# Side-chain replacements in a nanobody designed against ParA

The target was the chromosome partitioning protein ParA from Gammaproteobacteria.

Target sequence: MSIQNIRLLLNQLQDEIRTTDLDPETRRMIEDLEAEVQSVHDIDSDDADRDMDGADTTQIAEQATLLETRFAAEHPTAERVMREIINTLARIGI

Starting nanobody, numbered sequentially along the chain: QVQLVESGGGLVQAGGSLRLSCAASERIDSLLYMGWFRQAPGKEREFVAAIVGSSGITDYADSVKGRFTISRDNNKNTISLQMNSLKPEDTAVYYCAALGLVDDGGLSEYKRHWGQGTQVTVSS

Backbone model:
């Protein structure tokens, strides 16, 4: 599976949290995750140097794990989406 | 199945300290993260602190930053929560949690595991 599946799951997350009252730090964590996913996509092009692919996908997994933890208590649908992101990352070898 | 066992809860006066521990039945390096949640009477369970297994990065709820410290001991397969400057609002059942990989019919997935909980009571 590709990083594109992660981007699709992030779109699902945005739909789930559209009306959710999230604290500012959780919102920032989501923005940071989206930016990191976009950064890995840009590096994964054929003309990109392969200097950070493993580190970048590891960072995405860590950010996703922290978000899943924040959602686990009060946001079960968002937690499920985050867990699927985590599982997608695990399948691609992170 | 990952099993998590909390200990260290109790009664403490406001301003006091407690240290919670959580032992995992599997090696910590097979768990994506471990962390602590709490649930006060009549409230939803809330996130307290987490530590990511590979990197050791920590995160804390705003209400406990500067007062609580999560740590881990890979040799003992435990995490701990040092709770300082305790307030009556910290009174809750504290749950250890982890994401661990479960082989479920040929497709392995990370699933959340919870401990039984340990009571922390902070008196004024």
């Amino acid at each position: 599976m590709s990083i594109q599946n992660i981007r699709l799951l992030l779109n699902q997350l945005q739909d789930e949290i559209r009306t959710t009252d999230l604290d500012p730090e959780t919102r920032r964590m989501i923005e940071d995750l989206e930016a990191e996913v976009q950064s890995v996509h840009d590096i994964d092009s054929d003309d990109a140097d392969r200097d950070m692919d493993g580190a970048d996908t590891t960072q995405i997994a860590e950010q996703a794990t922290l978000l899943e933890t924040r959602f686990a208590a009060e946001h079960p649908t968002a937690e499920r989406v985050m867990r699927e992101i985590i599982n997608t990352l695990a399948r691609i070898g992170i | 199945q990952v099993q998590l066992v909390e200990s260290g809860g109790g009664l403490v006066q406001a301003g006091g300290s407690l240290r919670l521990s959580c032992a995992a039945s599997e090696r910590i390096d097979s768990l994506l993260y471990m962390g602590w949640f709490r649930q006060a009477p009549g409230k939803e369970r809330e996130f307290v602190a987490a530590i990511v297994g590979s990197s050791g990065i920590t995160d804390y709820a705003d209400s406990v930053k500067g007062r609580f410290t999560i740590s881990r001991d890979n040799n003992k397969n435990t995490i701990s929560l040092q709770m300082n400057s305790l307030k009556p609002e910290d009174t809750a059942v504290y749950y250890c949690a982890a994401l661990g990989l479960v082989d479920d019919g040929g497709l392995s997935e990370y699933k959340r595991h919870w401990g039984q909980g340990t009571q922390v009571t902070v008196s004024s």

All structures, and all gains, losses and neutral effects described here, were computed rather than measured.

1. R112K, in CDR3 of the binder, was expected to reduce affinity relative to the starting design. R112 had formed a salt bridge with target E68 and packed against target A72. The mutant could not be placed reliably on the target, and the replacement was dropped. Lysine keeps the charge, so the reach or hydrogen-bonding geometry of arginine probably mattered too.

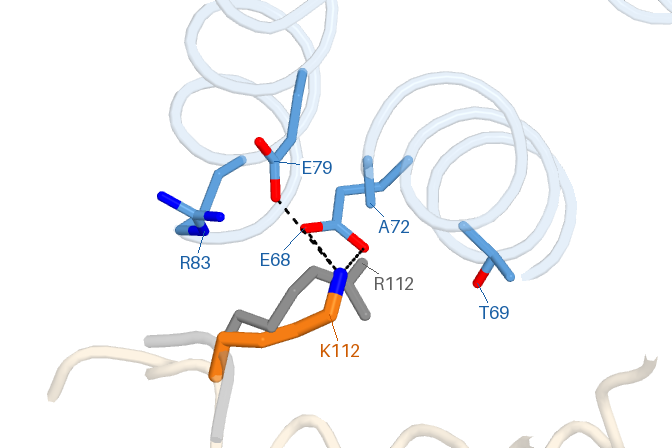
R112K near target E68, A72 and E79, with the old side chain in gray, the new one in orange and target residues in blue. Each close-up shows one of several predicted models, with close polar atoms joined by dashes; the discussion ignores those that don't recur across predictions.

2. With R112Y, the modelled interaction also became weaker. No dependable binding mode emerged, and arginine was retained. A neutral aromatic ring cannot form the salt bridge to target E68, which may account for the loss.

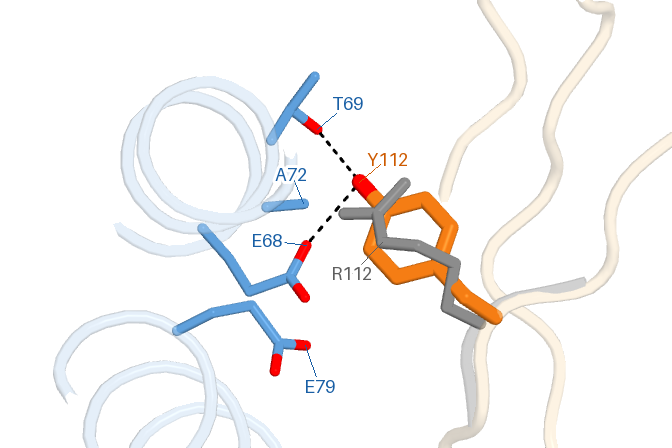
R112Y with target E68, T69, A72 and E79.

3. Y110V, also in CDR3, was predicted to be damaging and was discarded. Y110 had lain against target I86, N87 and A90, with a backbone hydrogen bond to N87. The mutant's placement was uncertain, but valine is probably too short to cover this stretch of helix.

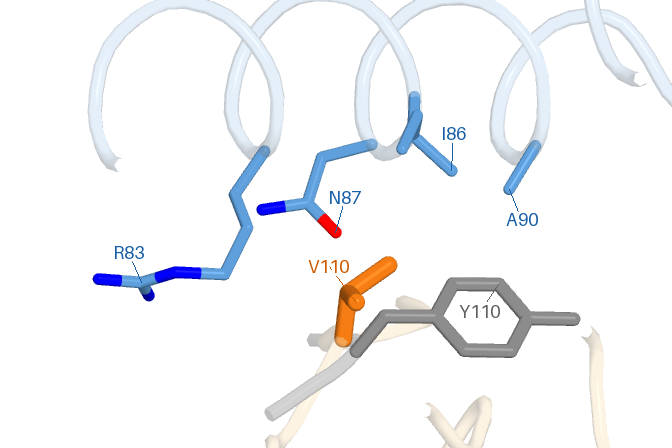
Y110V with target I86, N87 and A90.

4. For L99I in CDR3, predicted binding was weaker, so leucine stayed. It had packed against target E68, R83 and I86. The mutant yielded no reliable complex. Because the two residues are isomers, branching close to the backbone was a likelier cause than size.

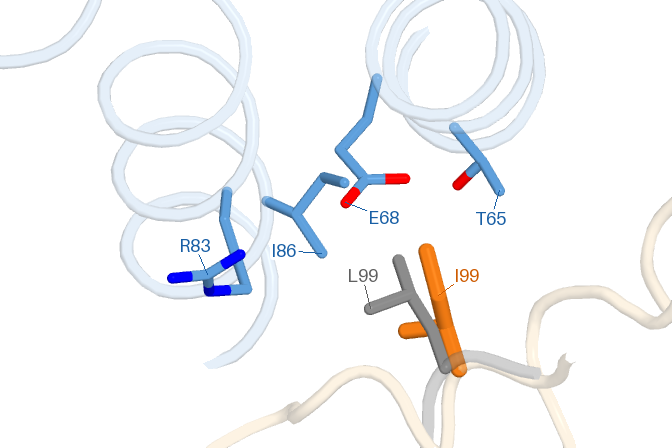
L99I with target E68, R83 and I86.

5. S55R, in CDR2, was predicted to be tolerated, without benefit. A hydrogen bond to target E62 became a salt bridge, while binder L32 lost contact with target I86 and binder Y33 lost its hydrogen bond to target E68. These changes may have offset one another. The starting sequence remained the working design.

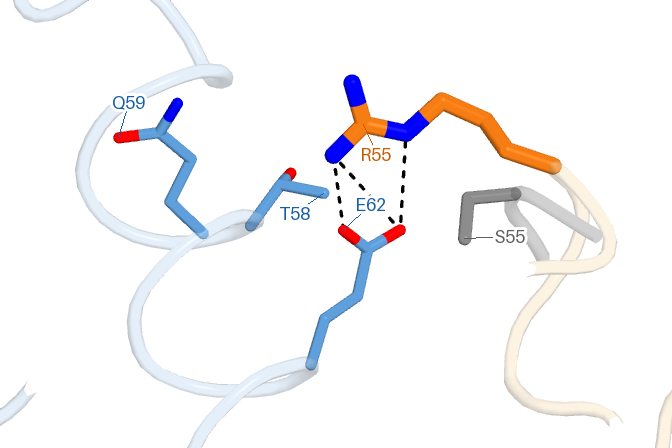
S55R beside target Q59 and E62.

6. V52I left predicted binding about the same and was not adopted. This CDR2 valine had contacted only target L66, and isoleucine reached T65 as well. Binder E109 also gained a salt bridge to target R91, but the additions brought no clear advantage.

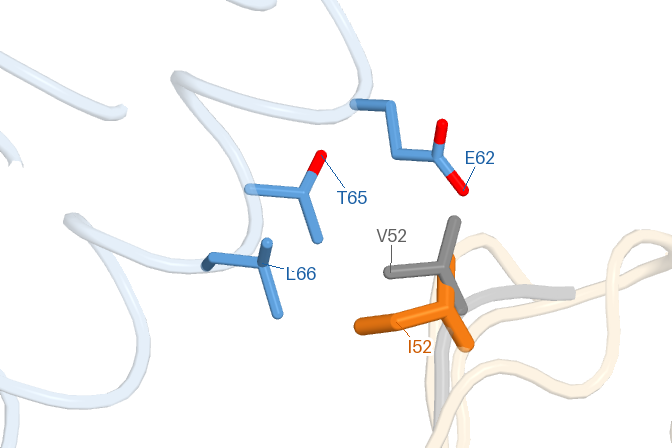
V52I with target E62, T65 and L66.

7. E109L was expected to reduce affinity and was set aside. In the working design this CDR3 glutamate only grazed target N87, and the mutant had no well-defined position on the target. So slight a contact did not explain the loss, although leucine would rule out the pairing with target R91 seen in mutant 6.

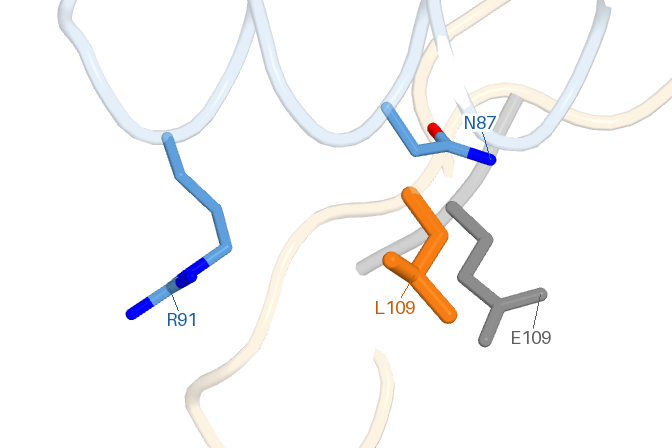
E109L with target N87 and R91.

8. The modelled interaction weakened with L99R, which was not kept. No reliable structure showed what replaced the packing of leucine on target E68, R83 and I86. Arginine could in principle pair with E68, but its length and the like charge of R83 may have made it a poor fit.

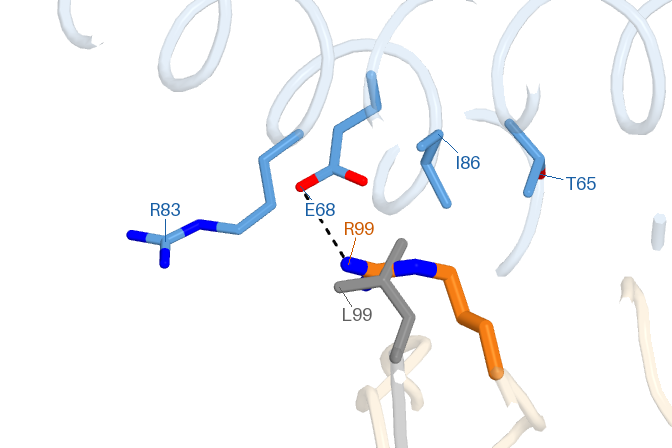
L99R with target E68, R83 and I86.

9. Y33F, in CDR1, was predicted to be neutral, and the working design stood. The ring still packed on target T65 and T69, while the hydrogen bonds to E68 and T69 disappeared, suggesting that the hydroxyl contributed little overall. Elsewhere, binder V52 reached target E62 and binder E109 paired with target R91. Binder L32 left target I86, however, and binder R112 approached the like-charged target R83.

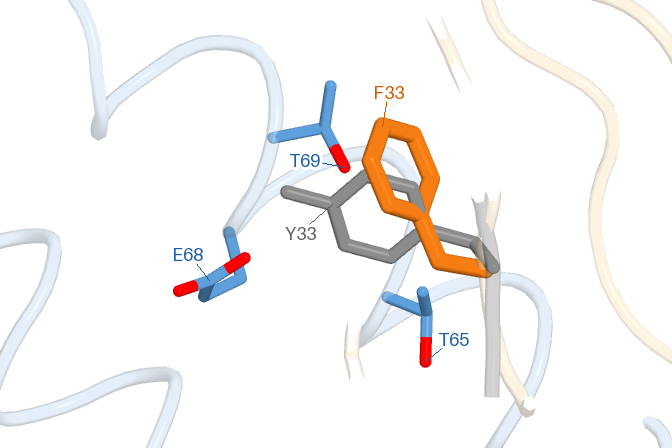
Y33F with target T65, E68 and T69.

10. A50W, in CDR2, was predicted to be damaging, so alanine was retained. It had made only marginal contact with target T69. The mutant could not be positioned with confidence, possibly because the space there was too small for an indole ring.

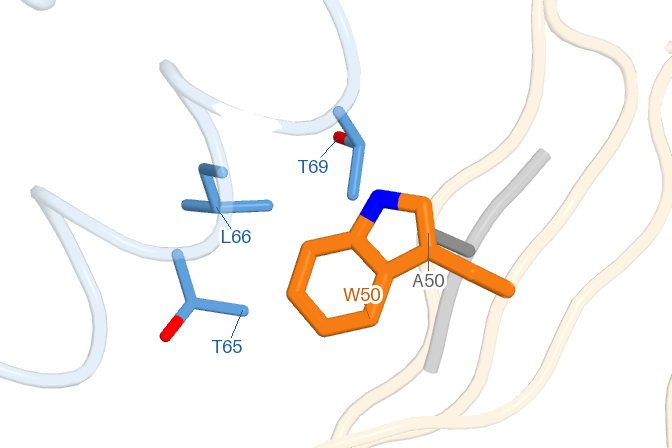
A50W with target T65, L66 and T69.

11. With V52L, predicted binding was stronger, and this mutant became the working design. Leucine extended the contact from target L66 alone to E62, T65 and L66, although binder Y110 lost its packing on target A90. Leucine branches farther from the backbone than valine or isoleucine, which probably let it lie better along this turn of the helix.

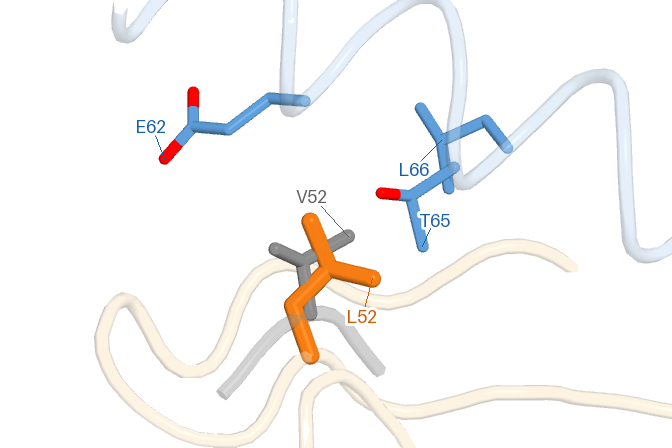
V52L with target E62, T65 and L66.

12. A50H was expected to reduce the affinity of the new working design and was dropped. Where alanine had scarcely reached target T69, histidine packed on L66 and T69 and hydrogen-bonded to T69. Binder R112 also gained contact with target E79. These additions did not explain the outcome, but together with A50W it suggested that position 50 accommodated large rings poorly.

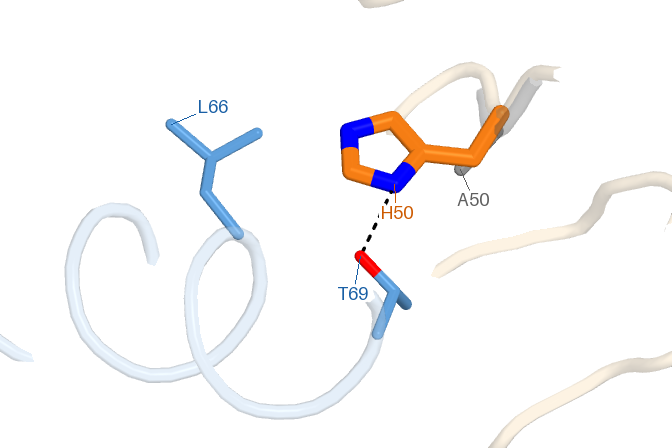
A50H with target L66 and T69.

13. D59P, in CDR2, made the modelled interaction weaker and was not carried forward. The salt bridge to target R70 gave way to packing on L66. Binder I57 gained contact with target E62, while binder F37 lost contact with target T69. The new packing apparently did not compensate for the charge pair, and proline may also have strained the backbone.

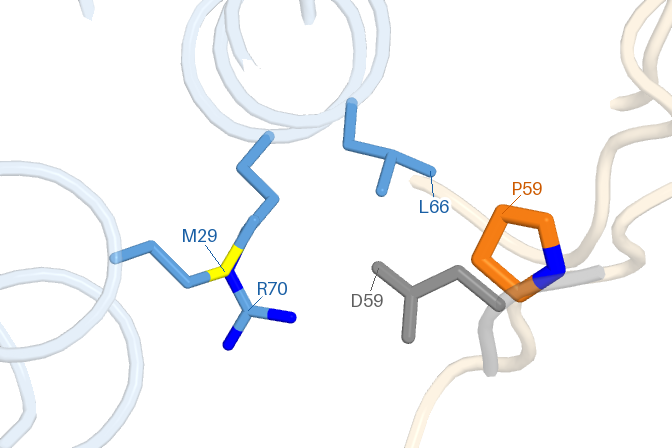
D59P with target M29, L66 and R70.

14. G53I was predicted to be advantageous and joined V52L in the working design. Neither residue at this CDR2 position touched the target consistently, so direct contacts did not explain the gain. Replacing a flexible glycine may have steadied the loop next to binder L52.

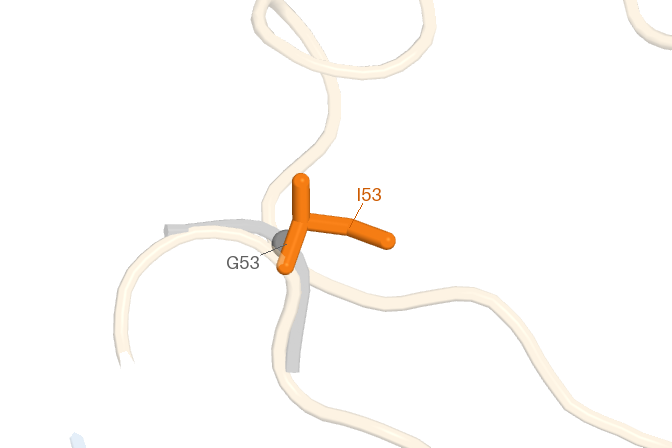
G53I, with no target residue close enough to be drawn.

15. Y33A was expected to enhance affinity greatly and was added to the working design. Tyrosine had packed on target T65 and T69 and hydrogen-bonded to E68, whereas alanine only brushed the two threonines. Binder R112 gained a hydrogen bond to target T69, and binder framework residue W114 came to rest on target A72. Since Y33F had been neutral, albeit in the starting sequence, removal of the ring was the likely cause, perhaps letting neighbouring residues settle against the helix.

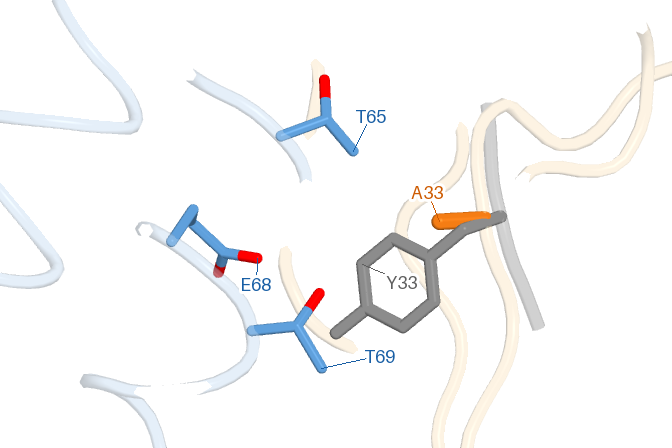
Y33A with target T65, E68 and T69.

16. For Y110K, predicted binding was much weaker, and tyrosine stayed. Lysine kept the packing on target I86 and the backbone hydrogen bond to N87, but not the contact with A90 that tyrosine made in the working design. Binder E109 lost both its packing on target N87 and the salt bridge it had by then formed with R91, while binder R112 gained a bridge to target E79. As with valine, the broad face of the ring was probably missed.

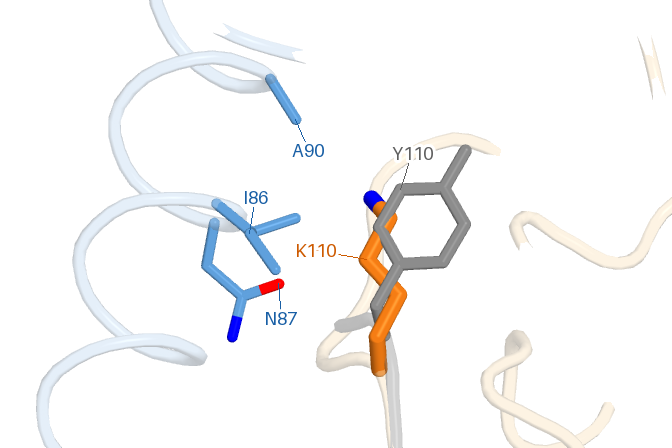
Y110K with target I86, N87 and A90.

17. L52Y was predicted to be tolerated but offered no gain, so leucine remained. Tyrosine kept the contacts with target E62 and T65 and exchanged L66 for A61. Binder S55 gained a hydrogen bond to target E62, and binder R112 paired with target E79 while nearing the like-charged R83. Binder W114 lost contact with target A72. Position 52 thus appeared to have room for a ring.

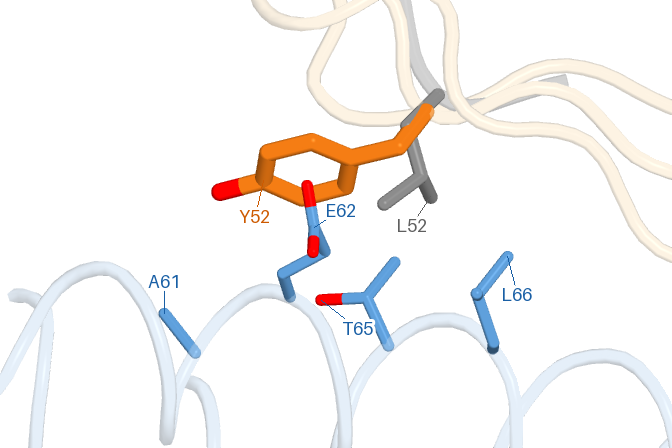
L52Y with target A61, E62, T65 and L66.

18. The modelled interaction became far weaker with R112N, which was discarded. The salt bridge to target E68 and hydrogen bond to T69 were replaced by hydrogen bonds to E68 and E79. Binder E109 again lost its contacts with target N87 and R91. Taken with R112K and R112Y, this suggested that the site needed both the charge and the shape of arginine.

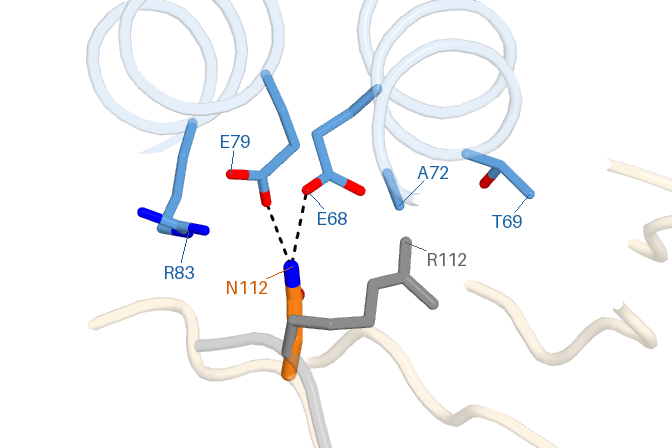
R112N with target E68, T69 and E79.

19. L99Q left expected affinity about unchanged and was not adopted. Packing on target E68 and R83 gave way to a hydrogen bond with T69. Binder S55, D59 and L101 gained contacts with target E62, M29 and A90, respectively, while binder E44 lost target E74 and binder E109 lost target N87 and R91. Unlike isoleucine and arginine, which were tested in the starting sequence, glutamine may have fitted because it is uncharged and unbranched near the backbone.

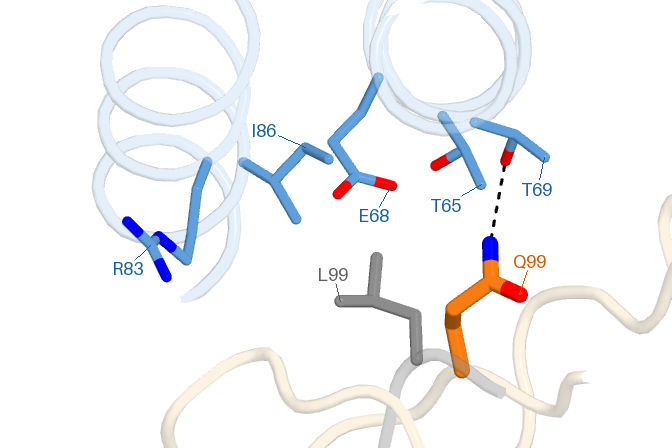
L99Q with target E68, T69 and R83.

The best design overall carried Y33A, V52L and G53I. Its predicted binding was far stronger than that of the starting nanobody, and its interface was modelled with confidence.

Final sequence: QVQLVESGGGLVQAGGSLRLSCAASERIDSLLAMGWFRQAPGKEREFVAAILISSGITDYADSVKGRFTISRDNNKNTISLQMNSLKPEDTAVYYCAALGLVDDGGLSEYKRHWGQGTQVTVSS

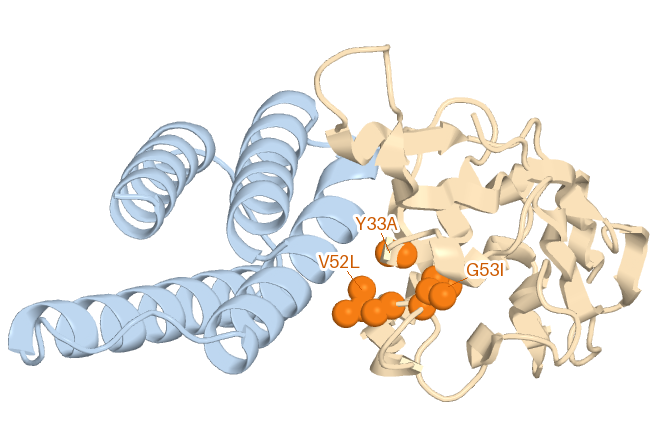
The final complex, with the target in pale blue, the binder in pale orange and the side chains that differ from the start as orange spheres.

The predictions favored a binder that packed along the helical target surface from E62 to A73, anchored by charge pairs. Binder R112 paired with target E68, and binder D59 with target R70. Binder F37, F47 and W114 together covered target T69, R70, A72 and A73, and the backbone of binder Y60 hydrogen-bonded to R70, although these four framework positions were not varied. On the neighbouring helical stretch, the models preferred the tyrosine ring at binder position 110 over target I86 and A90, with glutamate at 109 facing target R91.

Among the other binder positions, the predictions favored leucine or tyrosine at 52 against target E62 and T65, isoleucine over glycine at 53, and leucine or glutamine at 99. Alanine was preferred at both 33 and 50, near target T69, where rings made more contacts yet gave weaker predicted binding. The changes to avoid, by these estimates, were bulk at those two positions, isoleucine or arginine at 99, loss of the ring at 110, loss of the acidic side chain at 59 or 109, and replacement of R112, even by lysine.